Lecture Notes: Designing a Minibinder Against an IS200/IS605 Family Transposase

The target is an IS200/IS605 family transposase from Chitinophagaceae, and the sequence used here may be only one domain of it.

Target sequence: MGHTLNKSWIHVVWSTKKRQPFILPEIERYLYSELARLFEDQGCQLLALNGMPDHIHALIGPRLDRAVSDTMHRVKGASAHWMNRQSVPGGPFAWQTGYAVISVSHDIVRRVVGYIEHQKEHHQKIVFAQEWAQYEALGATWP

Starting binder, a minibinder of 83 residues: HEDEDESDLSDDFIEFLFEILAEAFRSLFGLDLDDDADDDFFDSLDRVRYRVQDVYFYDDSDDGPVLIPVDLDDLLRDAAEAD

A model of the two together, with the target as the first chain:
Amino acid sequence: MGHTLNKSWIHVVWSTKKRQPFILPEIERYLYSELARLFEDQGCQLLALNGMPDHIHALIGPRLDRAVSDTMHRVKGASAHWMNRQSVPGGPFAWQTGYAVISVSHDIVRRVVGYIEHQKEHHQKIVFAQEWAQYEALGATWP
Amino acid sequence: HEDEDESDLSDDFIEFLFEILAEAFRSLFGLDLDDDADDDFFDSLDRVRYRVQDVYFYDDSDDGPVLIPVDLDDLLRDAAEAD
């Protein structure tokens, strides 16, 4: 039995209950560390993890002998419990039921990692573009 | 009847996930809103299909996981739309 590295890569996306912005900057890094620990405990490789206050992106290499749904059930359940122990403002914390799964071929893994790691920059680009459009609507010119 | 009874995988949440995926695909595959150029949309679809085989929404409610396949063509058309 070859102990082949799991080369199936899964991009998962899930959200806080009703998209409430529970993942505030002060708790974010601790939640990300807890999520990483939980995925590792499930035997998954975790290549990237990032998100915004209302949702998470992860790129994982799941175990071939375990359904992704079992892994996500355990990770979402345990991390929600952990969050509720942290006295987060606006609680109680819950994840939204449901998540997206995208199978990713090996040759775009690096691009997906980059996309996930730059989530905050993607949102910064959106804000800048909106500000730029507002500025142009006021008749201003950029140098 | 309550939002939680319908929130197992509500239409609003499915739309939110779909929008997130469309943004991701636009970024990953260069489906620029300004690139309304050409017949290359079908070539772009082929490039995506070669690298992304399956997209699903999972409903992880108490009734058990339900897998809802996502039409990749619809996703990519939304990602490529200019307006």

Nobody has measured binding for any of these designs; every structure, contact and effect described below is the output of a structure prediction model.

Trial 1 makes the replacements D8G/I20A in the starting design. Predicted binding holds about steady versus the current lead, so the lead stays as it is. Asp8 lies in the loop before the binder's first helix and only grazes the target's Thr97, and Gly8 does the same. Ile20, on helix 1, rests against the target's Val13 and His55; Ala20 keeps just a light touch on Val13 and Tyr115. Elsewhere, the binder's Phe13 gains contact with Thr97. Alanine is smaller but still apolar, which may be why the modelled interface tolerates it.

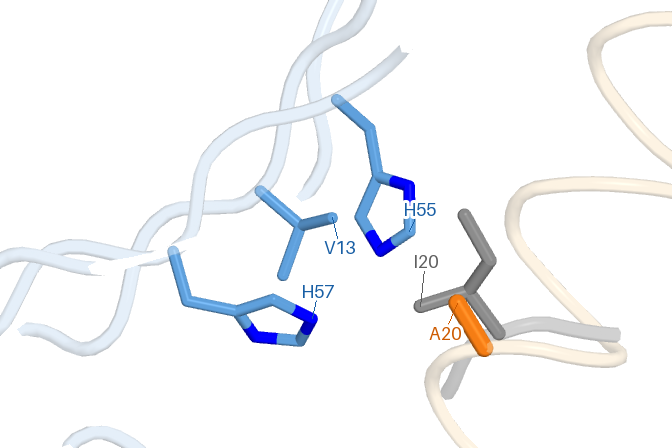
Close-up of I20A, with the old side chain in gray, the new one in orange and the target's Val13, His55 and His57 in blue. These views use one predicted model apiece and draw its polar contacts as dashes; the text goes by what most predictions agree on, which may be fewer bonds.

Trial 2 tests L21V/E23W/V52R/Q53Y. The binder is now predicted to bind the target less readily, and the lead is kept. In the lead, Leu21 on helix 1 sits against the target's Ala100 and Ile102, Glu23 lightly touches Tyr115, Val52 in the loop after helix 2 covers Ile102, and Gln53 makes a backbone hydrogen bond to Ser103. With the four replacements the model no longer places the binder with confidence, so there are no new contacts to interpret. Putting a charged arginine where valine meets Ile102 is one plausible cause, but the trial cannot separate it from the other three changes.

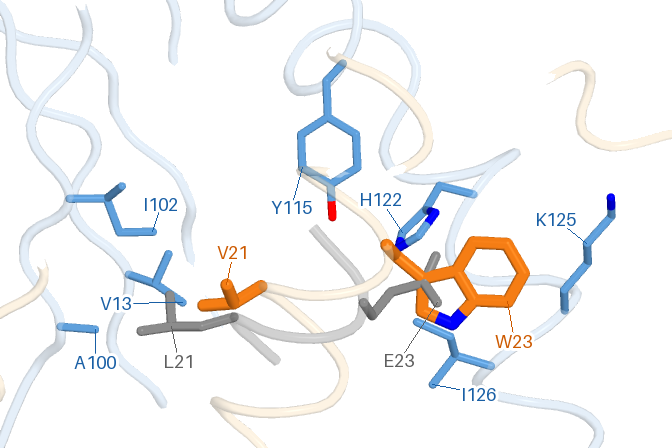
Close-up of E23W and L21V, with the target's Val13, Ala100, Ile102, Tyr115, His122, Lys125 and Ile126.

Trial 3 tests F16D/L21V/Q53P/F57I. Bearing these substitutions, the binder is predicted to bind the target with about unchanged strength, and the lead is again kept. Phe16, on helix 1, lies against the target's Arg19 and His55; Asp16 keeps only Arg19. Val21 keeps Ile102 but not Ala100. Pro53 gives up the backbone hydrogen bond to Ser103 and instead contacts Ile102 and Ser103. Ile57, on the binder's first strand, still meets Ala100, as Phe57 does. The whole pose shifts: Phe13 trades Ser15 for Thr97, Leu17 gains Gly98, Ile20 gains Arg19, and Arg51 loses its backbone hydrogen bonds with Ser105. The new contacts may roughly offset the lost ones.

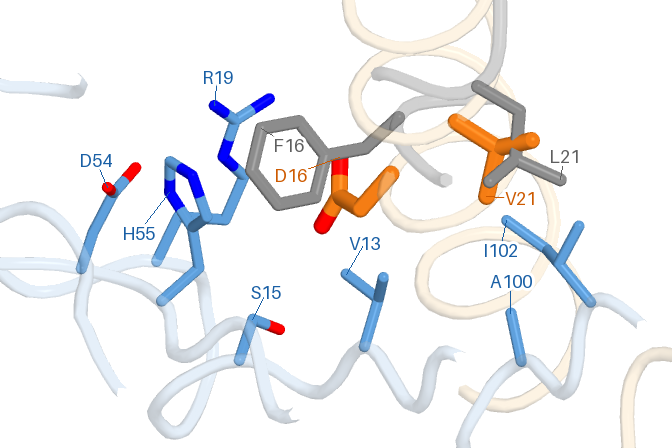
Close-up of F16D and L21V, with the target's Val13, Ser15, Arg19, Asp54, His55, Ala100 and Ile102.

Trial 4 tests L28I/R51H. Predicted binding improves over the current lead, and both replacements are carried forward. Leu28, near the end of helix 1, makes a backbone hydrogen bond to the target's Arg111 and lies against Arg111, Val112 and Tyr115. Ile28 keeps the hydrogen bond and the contacts with Val112 and Tyr115. Arg51, on helix 2, pairs backbone to backbone with Ser105, contacts Asp107 and Ile108, and forms a salt bridge with Asp107. His51 keeps the backbone pairing, hydrogen-bonds to Ser105 and still touches Ile108, but the salt bridge is gone. The contacts do not explain the gain, since an attractive charge pair disappears.

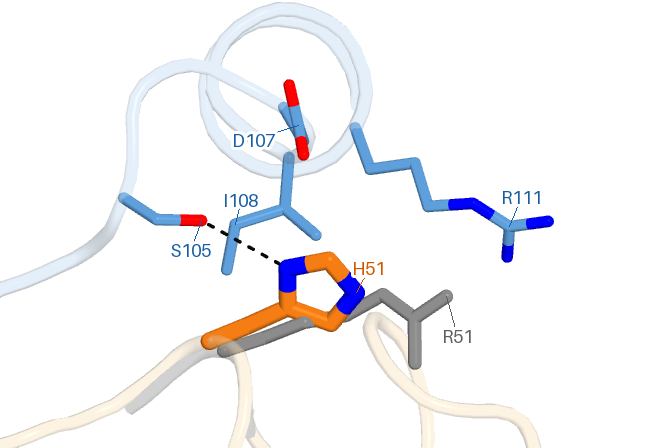
Close-up of R51H, with the target's Ser105, Asp107, Ile108 and Arg111.

Trial 5 tests Q53P/D54G/Y56V/Y58V on the new lead. The binder is now predicted to bind the target more readily, and all four replacements are carried forward. Pro53 loses a backbone pairing with the target's Ser103 but rests against that residue. Gly54 keeps its own backbone pairing with Ser103, though not the additional backbone hydrogen bond that Asp54 makes. On strand 1, Val56 keeps the backbone pairing with Val101, and Val58 keeps the one with Tyr99. Tyr58 also covers Ser69, Tyr99 and Val101, whereas Val58 covers only Tyr99. His51 gains hydrogen bonds to Ser105 and Asp107, while Leu17 loses Tyr99 and Leu21 loses Ala100. Because the strand is held largely through its backbone, smaller side chains there may cost little. The trial does not show which of the four matters most.

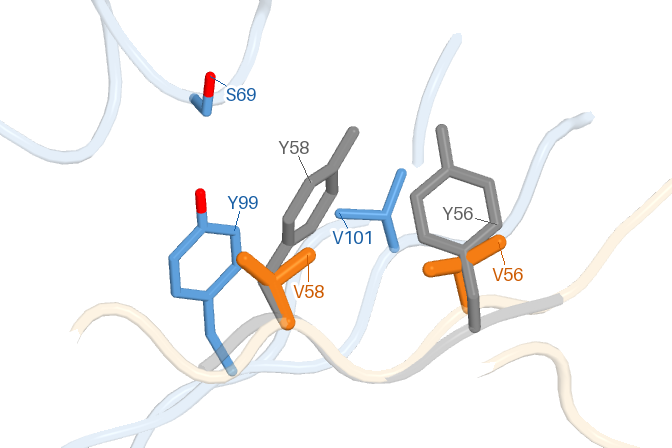
Close-up of Y58V and Y56V, with the target's Ser69, Tyr99 and Val101.

Trial 6 tests S7P/E23R. Bearing these substitutions, the binder is predicted to bind the target with about unchanged strength, so the lead does not change. Ser7, in the loop before helix 1, just grazes the target's Thr97; Pro7 makes a backbone hydrogen bond to Thr97 and also contacts Lys17. Glu23 hydrogen-bonds to Tyr115 and lies against it, while Arg23 merely brushes it. The gain at one site may balance the loss at the other.

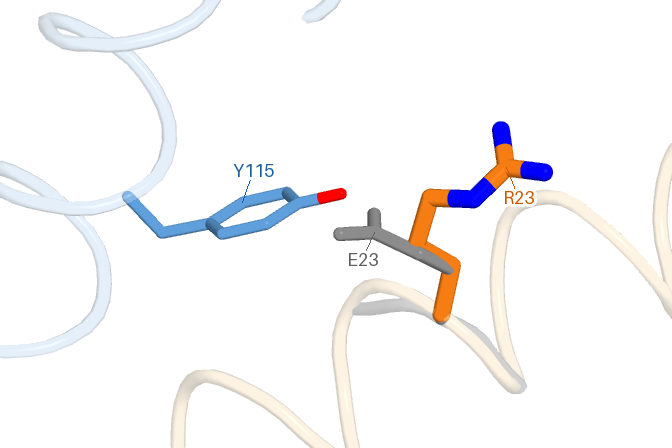
Close-up of E23R, with the target's Tyr115.

Trial 7 tests S7M/F16L/L17E/D59L. Predicted binding deteriorates greatly versus the current lead, and none of the four is kept. Met7 loses the faint touch on the target's Thr97, and Leu59, on strand 1, gains contact with that same residue. Leu16 holds Arg19 but not His55. Leu17 rests against Ala100; Glu17 instead hydrogen-bonds to Ser15. The binder's Glu19 gains a salt bridge with the target's Arg19, Ile20 also reaches Arg19, and Phe13 swaps Ser15 for Tyr99. Hydrogen bonds from Glu23 to Tyr115 and from His51 to Asp107 vanish. A charged glutamate in place of an apolar leucine is a likely contributor, but it is not isolated here.

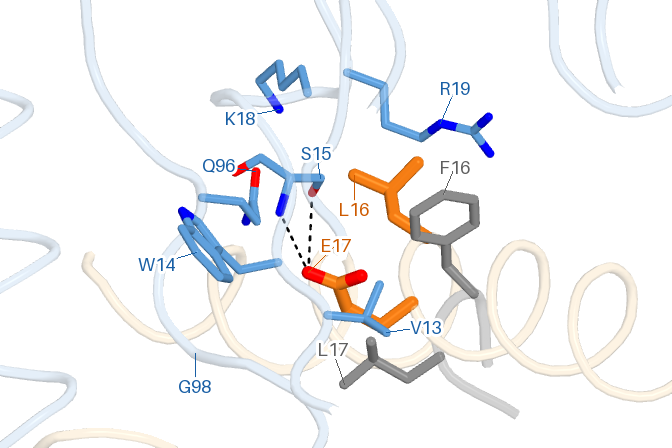
Close-up of F16L and L17E, with the target's Val13, Trp14, Ser15, Lys18, Arg19, Gln96 and Gly98.

Trial 8 tests A24I/F29L/V52A/G54D. The binder is now predicted to bind the target less readily, and the lead is kept. Ala24, on helix 1, touches the target's Tyr115; Ile24 touches Tyr115 and His11. Leu29 loses the contact that Phe29 has with Ile108, and Ala52 loses the one Val52 has with Ile102. Asp54 regains a backbone hydrogen bond to Ser103 on top of the pairing. Elsewhere Phe25 loses Ile102, and His51 loses its backbone hydrogen bonds with Ser105. The smaller side chains at 29 and 52 probably give up useful apolar contact, though four changes come together.

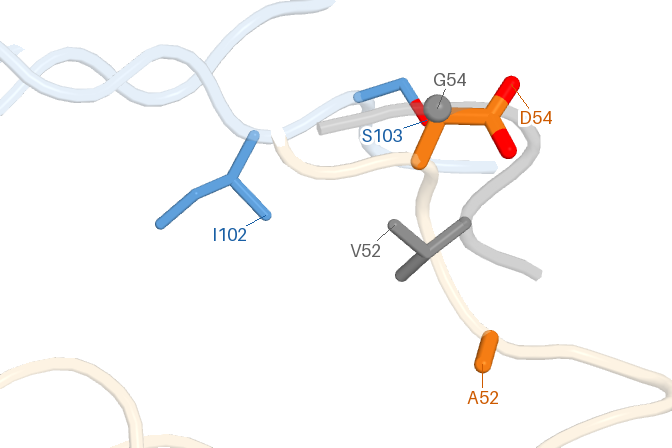
Close-up of G54D and V52A, with the target's Ile102 and Ser103.

Trial 9 tests L21V/Y50K. Bearing these substitutions, the binder is predicted to bind the target more strongly, and both are carried forward. Val21 keeps the contact with the target's Ile102 that Leu21 has. Tyr50, on helix 2, only grazes Asp107, and Lys50 has no lasting contact at all. Leu17 regains Tyr99, while Glu23 loses its hydrogen bond to Tyr115. Valine is smaller than leucine but equally apolar, which may be enough for Ile102. The contacts do not show what Lys50 contributes.

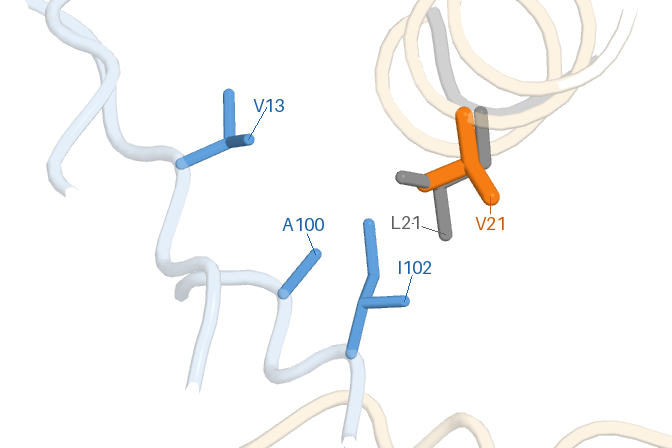
Close-up of L21V, with the target's Val13, Ala100 and Ile102.

Trial 10 tests I20D/L67E. Predicted binding deteriorates greatly versus the current lead, which is kept. Ile20 lies against the target's Val13 and His55, while Leu67, on strand 2, has no lasting contact with the target. With both replacements the model cannot settle on a reliable placement, so the new contacts cannot be read. Ala20 leaves the prediction about level in trial 1, which suggests that the charge of aspartate, more than the loss of size, is the problem at position 20. L67E may also contribute.

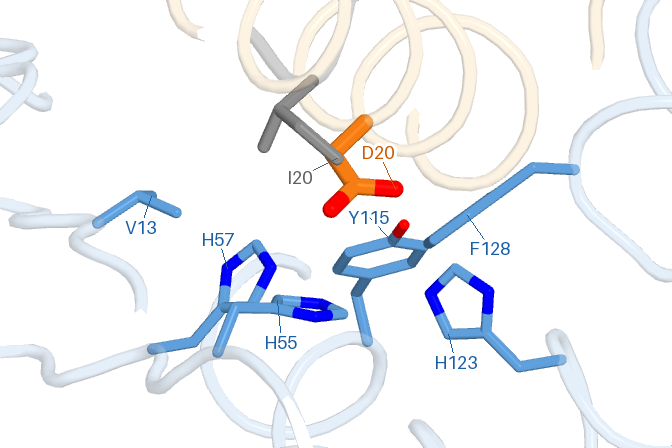
Close-up of I20D, with the target's Val13, His55, His57, Tyr115, His123 and Phe128.

Trial 11 tests F16E/V58Y. The binder is now predicted to bind the target less readily, and the lead is kept. Glu16 stays against the target's Arg19 but loses His55. Tyr58 keeps the backbone pairing with Tyr99 and covers Ser69 and Val101 as well as Tyr99. Phe13 gives up Ser15 for Thr97, and Ile20 gains Arg19. Glutamate's charge is opposite to that of Arg19, yet this may not repay the loss of an aromatic ring beside His55.

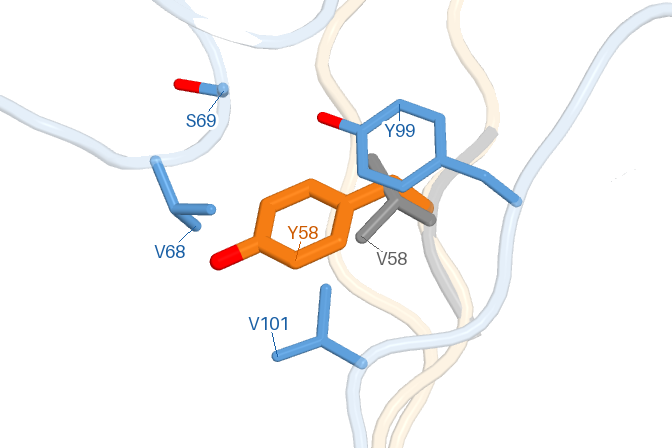
Close-up of V58Y, with the target's Val68, Ser69, Tyr99 and Val101.

Trial 12 tests A24S/V58Y. Bearing these substitutions, the binder is predicted to bind the target less strongly, and the lead is kept. Ser24 touches the target's Tyr115 just as Ala24 does, and Tyr58 again adds Ser69 and Val101 to its contact with Tyr99. The contacts do not explain the decline, because on paper nothing is lost.

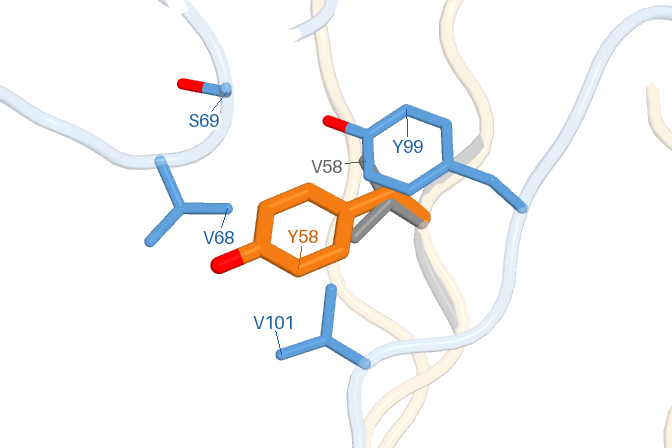
Close-up of V58Y, with the target's Val68, Ser69, Tyr99 and Val101.

Trial 13 tests L17P/A24Q. Predicted binding deteriorates versus the current lead, which is kept. Pro17 exchanges the target's Tyr99 for Ser15 and Arg19. Gln24 hydrogen-bonds to His11 and His57 and lies against His57 and Tyr115. Phe16 gains Gly98, Tyr99 and Ala100, but Phe13 loses Ser15, Gln96 and Gly98. Proline fits poorly inside a helix, so L17P may disturb helix 1 and outweigh the new hydrogen bonds.

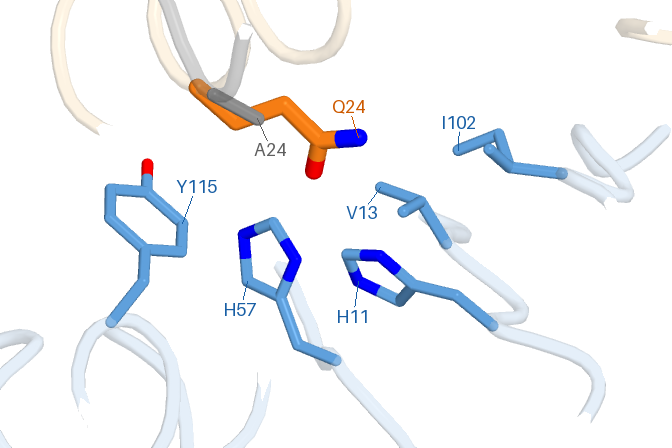
Close-up of A24Q, with the target's His11, Val13, His57, Ile102 and Tyr115.

Trial 14 tests E4K/S27Y. The binder is now predicted to bind the target about as before, and the lead is kept. Position 4, in the loop at the front of the chain, has no lasting contact with either residue. Ser27, on helix 1, touches the target's Tyr115, and so does Tyr27. The larger aromatic side chain brings no additional contact partner, which fits the level result.

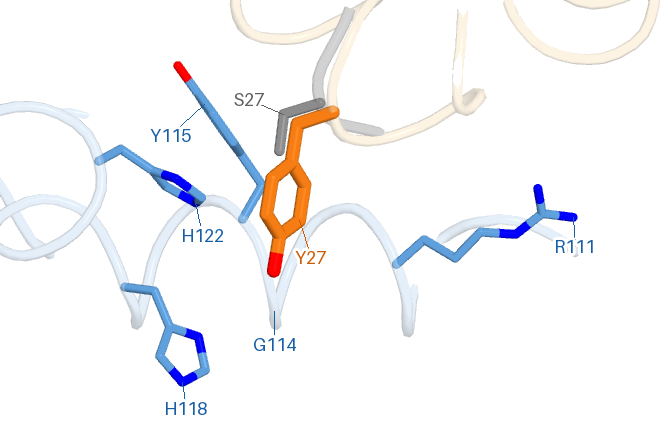
Close-up of S27Y, with the target's Arg111, Gly114, Tyr115, His118 and His122.

Trial 15 tests E6W/A24L/V58Y/P65Q. Bearing these substitutions, the binder is predicted to bind the target far less strongly, and the lead is kept. Trp6 loses a faint touch on the target's Lys17. Leu24 reaches His11, Ile102 and Tyr115; Tyr58 covers Val68, Ser69, Tyr99 and Val101; and Gln65, in a loop, adds hydrogen bonds to Ser69 and Tyr99. Ile28 also gains Arg111. Against this, Phe25 loses Ile102 and Phe29 loses Ile108. The bulkier Leu24 may crowd out Phe25, which also loses Ile102 alongside Ile24 in trial 8.

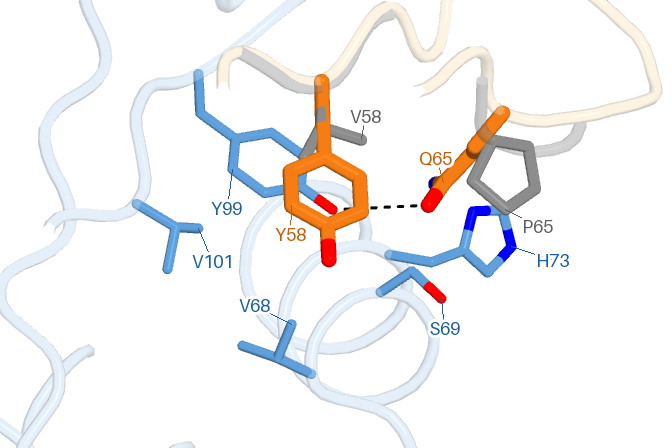
Close-up of V58Y and P65Q, with the target's Val68, Ser69, His73, Tyr99 and Val101.

Trial 16 tests F16Y/F57L. Predicted binding holds about steady versus the current lead, so neither replacement is kept. Tyr16 stays against the target's Arg19 and forms hydrogen bonds to the target's Asp54 and His55. Leu57 loses Ala100 and only brushes Tyr99. Tyrosine is both aromatic and polar, so its new hydrogen bonds may make up for what is lost at 57.

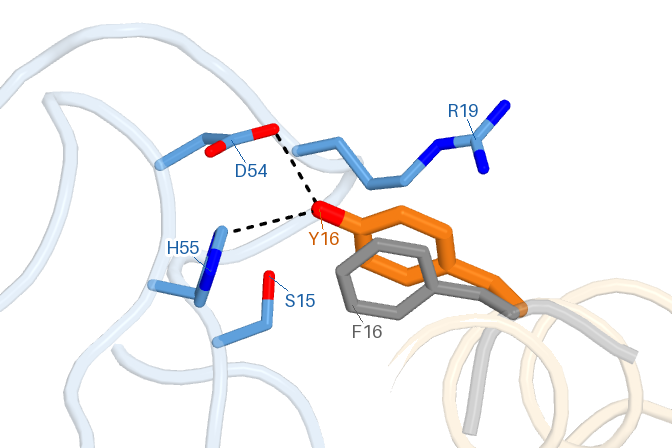
Close-up of F16Y, with the target's Ser15, Arg19, Asp54 and His55.

The overall best is therefore the lead set in trial 9. It carries L21V/L28I/Y50K/R51H/Q53P/D54G/Y56V/Y58V and is predicted to bind far better than the starting design.

Final binder: HEDEDESDLSDDFIEFLFEIVAEAFRSIFGLDLDDDADDDFFDSLDRVRKHVPGVVFVDDSDDGPVLIPVDLDDLLRDAAEAD

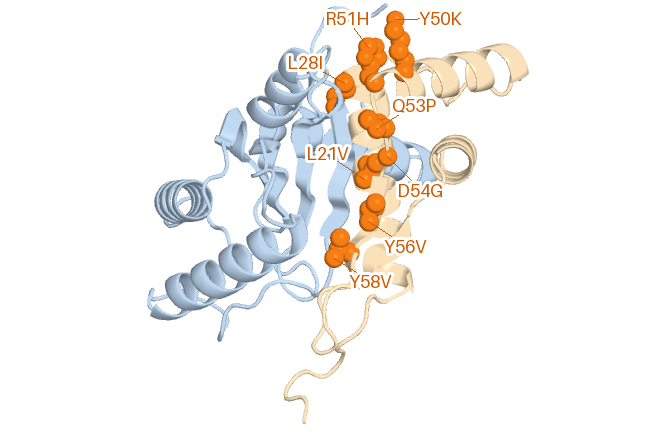
The whole final complex, with the target in pale blue, the binder in pale orange and the side chains that differ from the start shown as orange spheres.

What does this target want from a binder? The predictions favor an apolar face on helix 1, with Phe13, Phe16, Leu17, Ile20, Val21, Phe25, Ile28 and Phe29 laid against the target. At 20, alanine is tolerated, but aspartate appears in a steep decline. At 16, an aromatic residue looks safest: tyrosine holds level, leucine and glutamate appear in declines, and aspartate holds level only in an earlier lead. At 17, both glutamate and proline accompany losses. Position 24 seems to want a small apolar alanine, since isoleucine, serine, glutamine and leucine all come with poorer predictions, though never alone.

Along the binder's edge, Gly54, Val56 and Val58 pair by backbone with the target's Ser103, Val101 and Tyr99, so modest side chains suffice there. Restoring Tyr58 adds contacts, yet all three trials that do so decline, always with other changes present. Val52 appears best left apolar and no smaller, His51 serves well beside Ser105, and position 57 accepts isoleucine or leucine with little change. Asp60 has a salt bridge with the target's Lys76 and was never replaced, so its value is untested. Above all, the predictions favor avoiding new charge on the apolar face of helix 1, and they warn against judging a design by its number of contacts alone.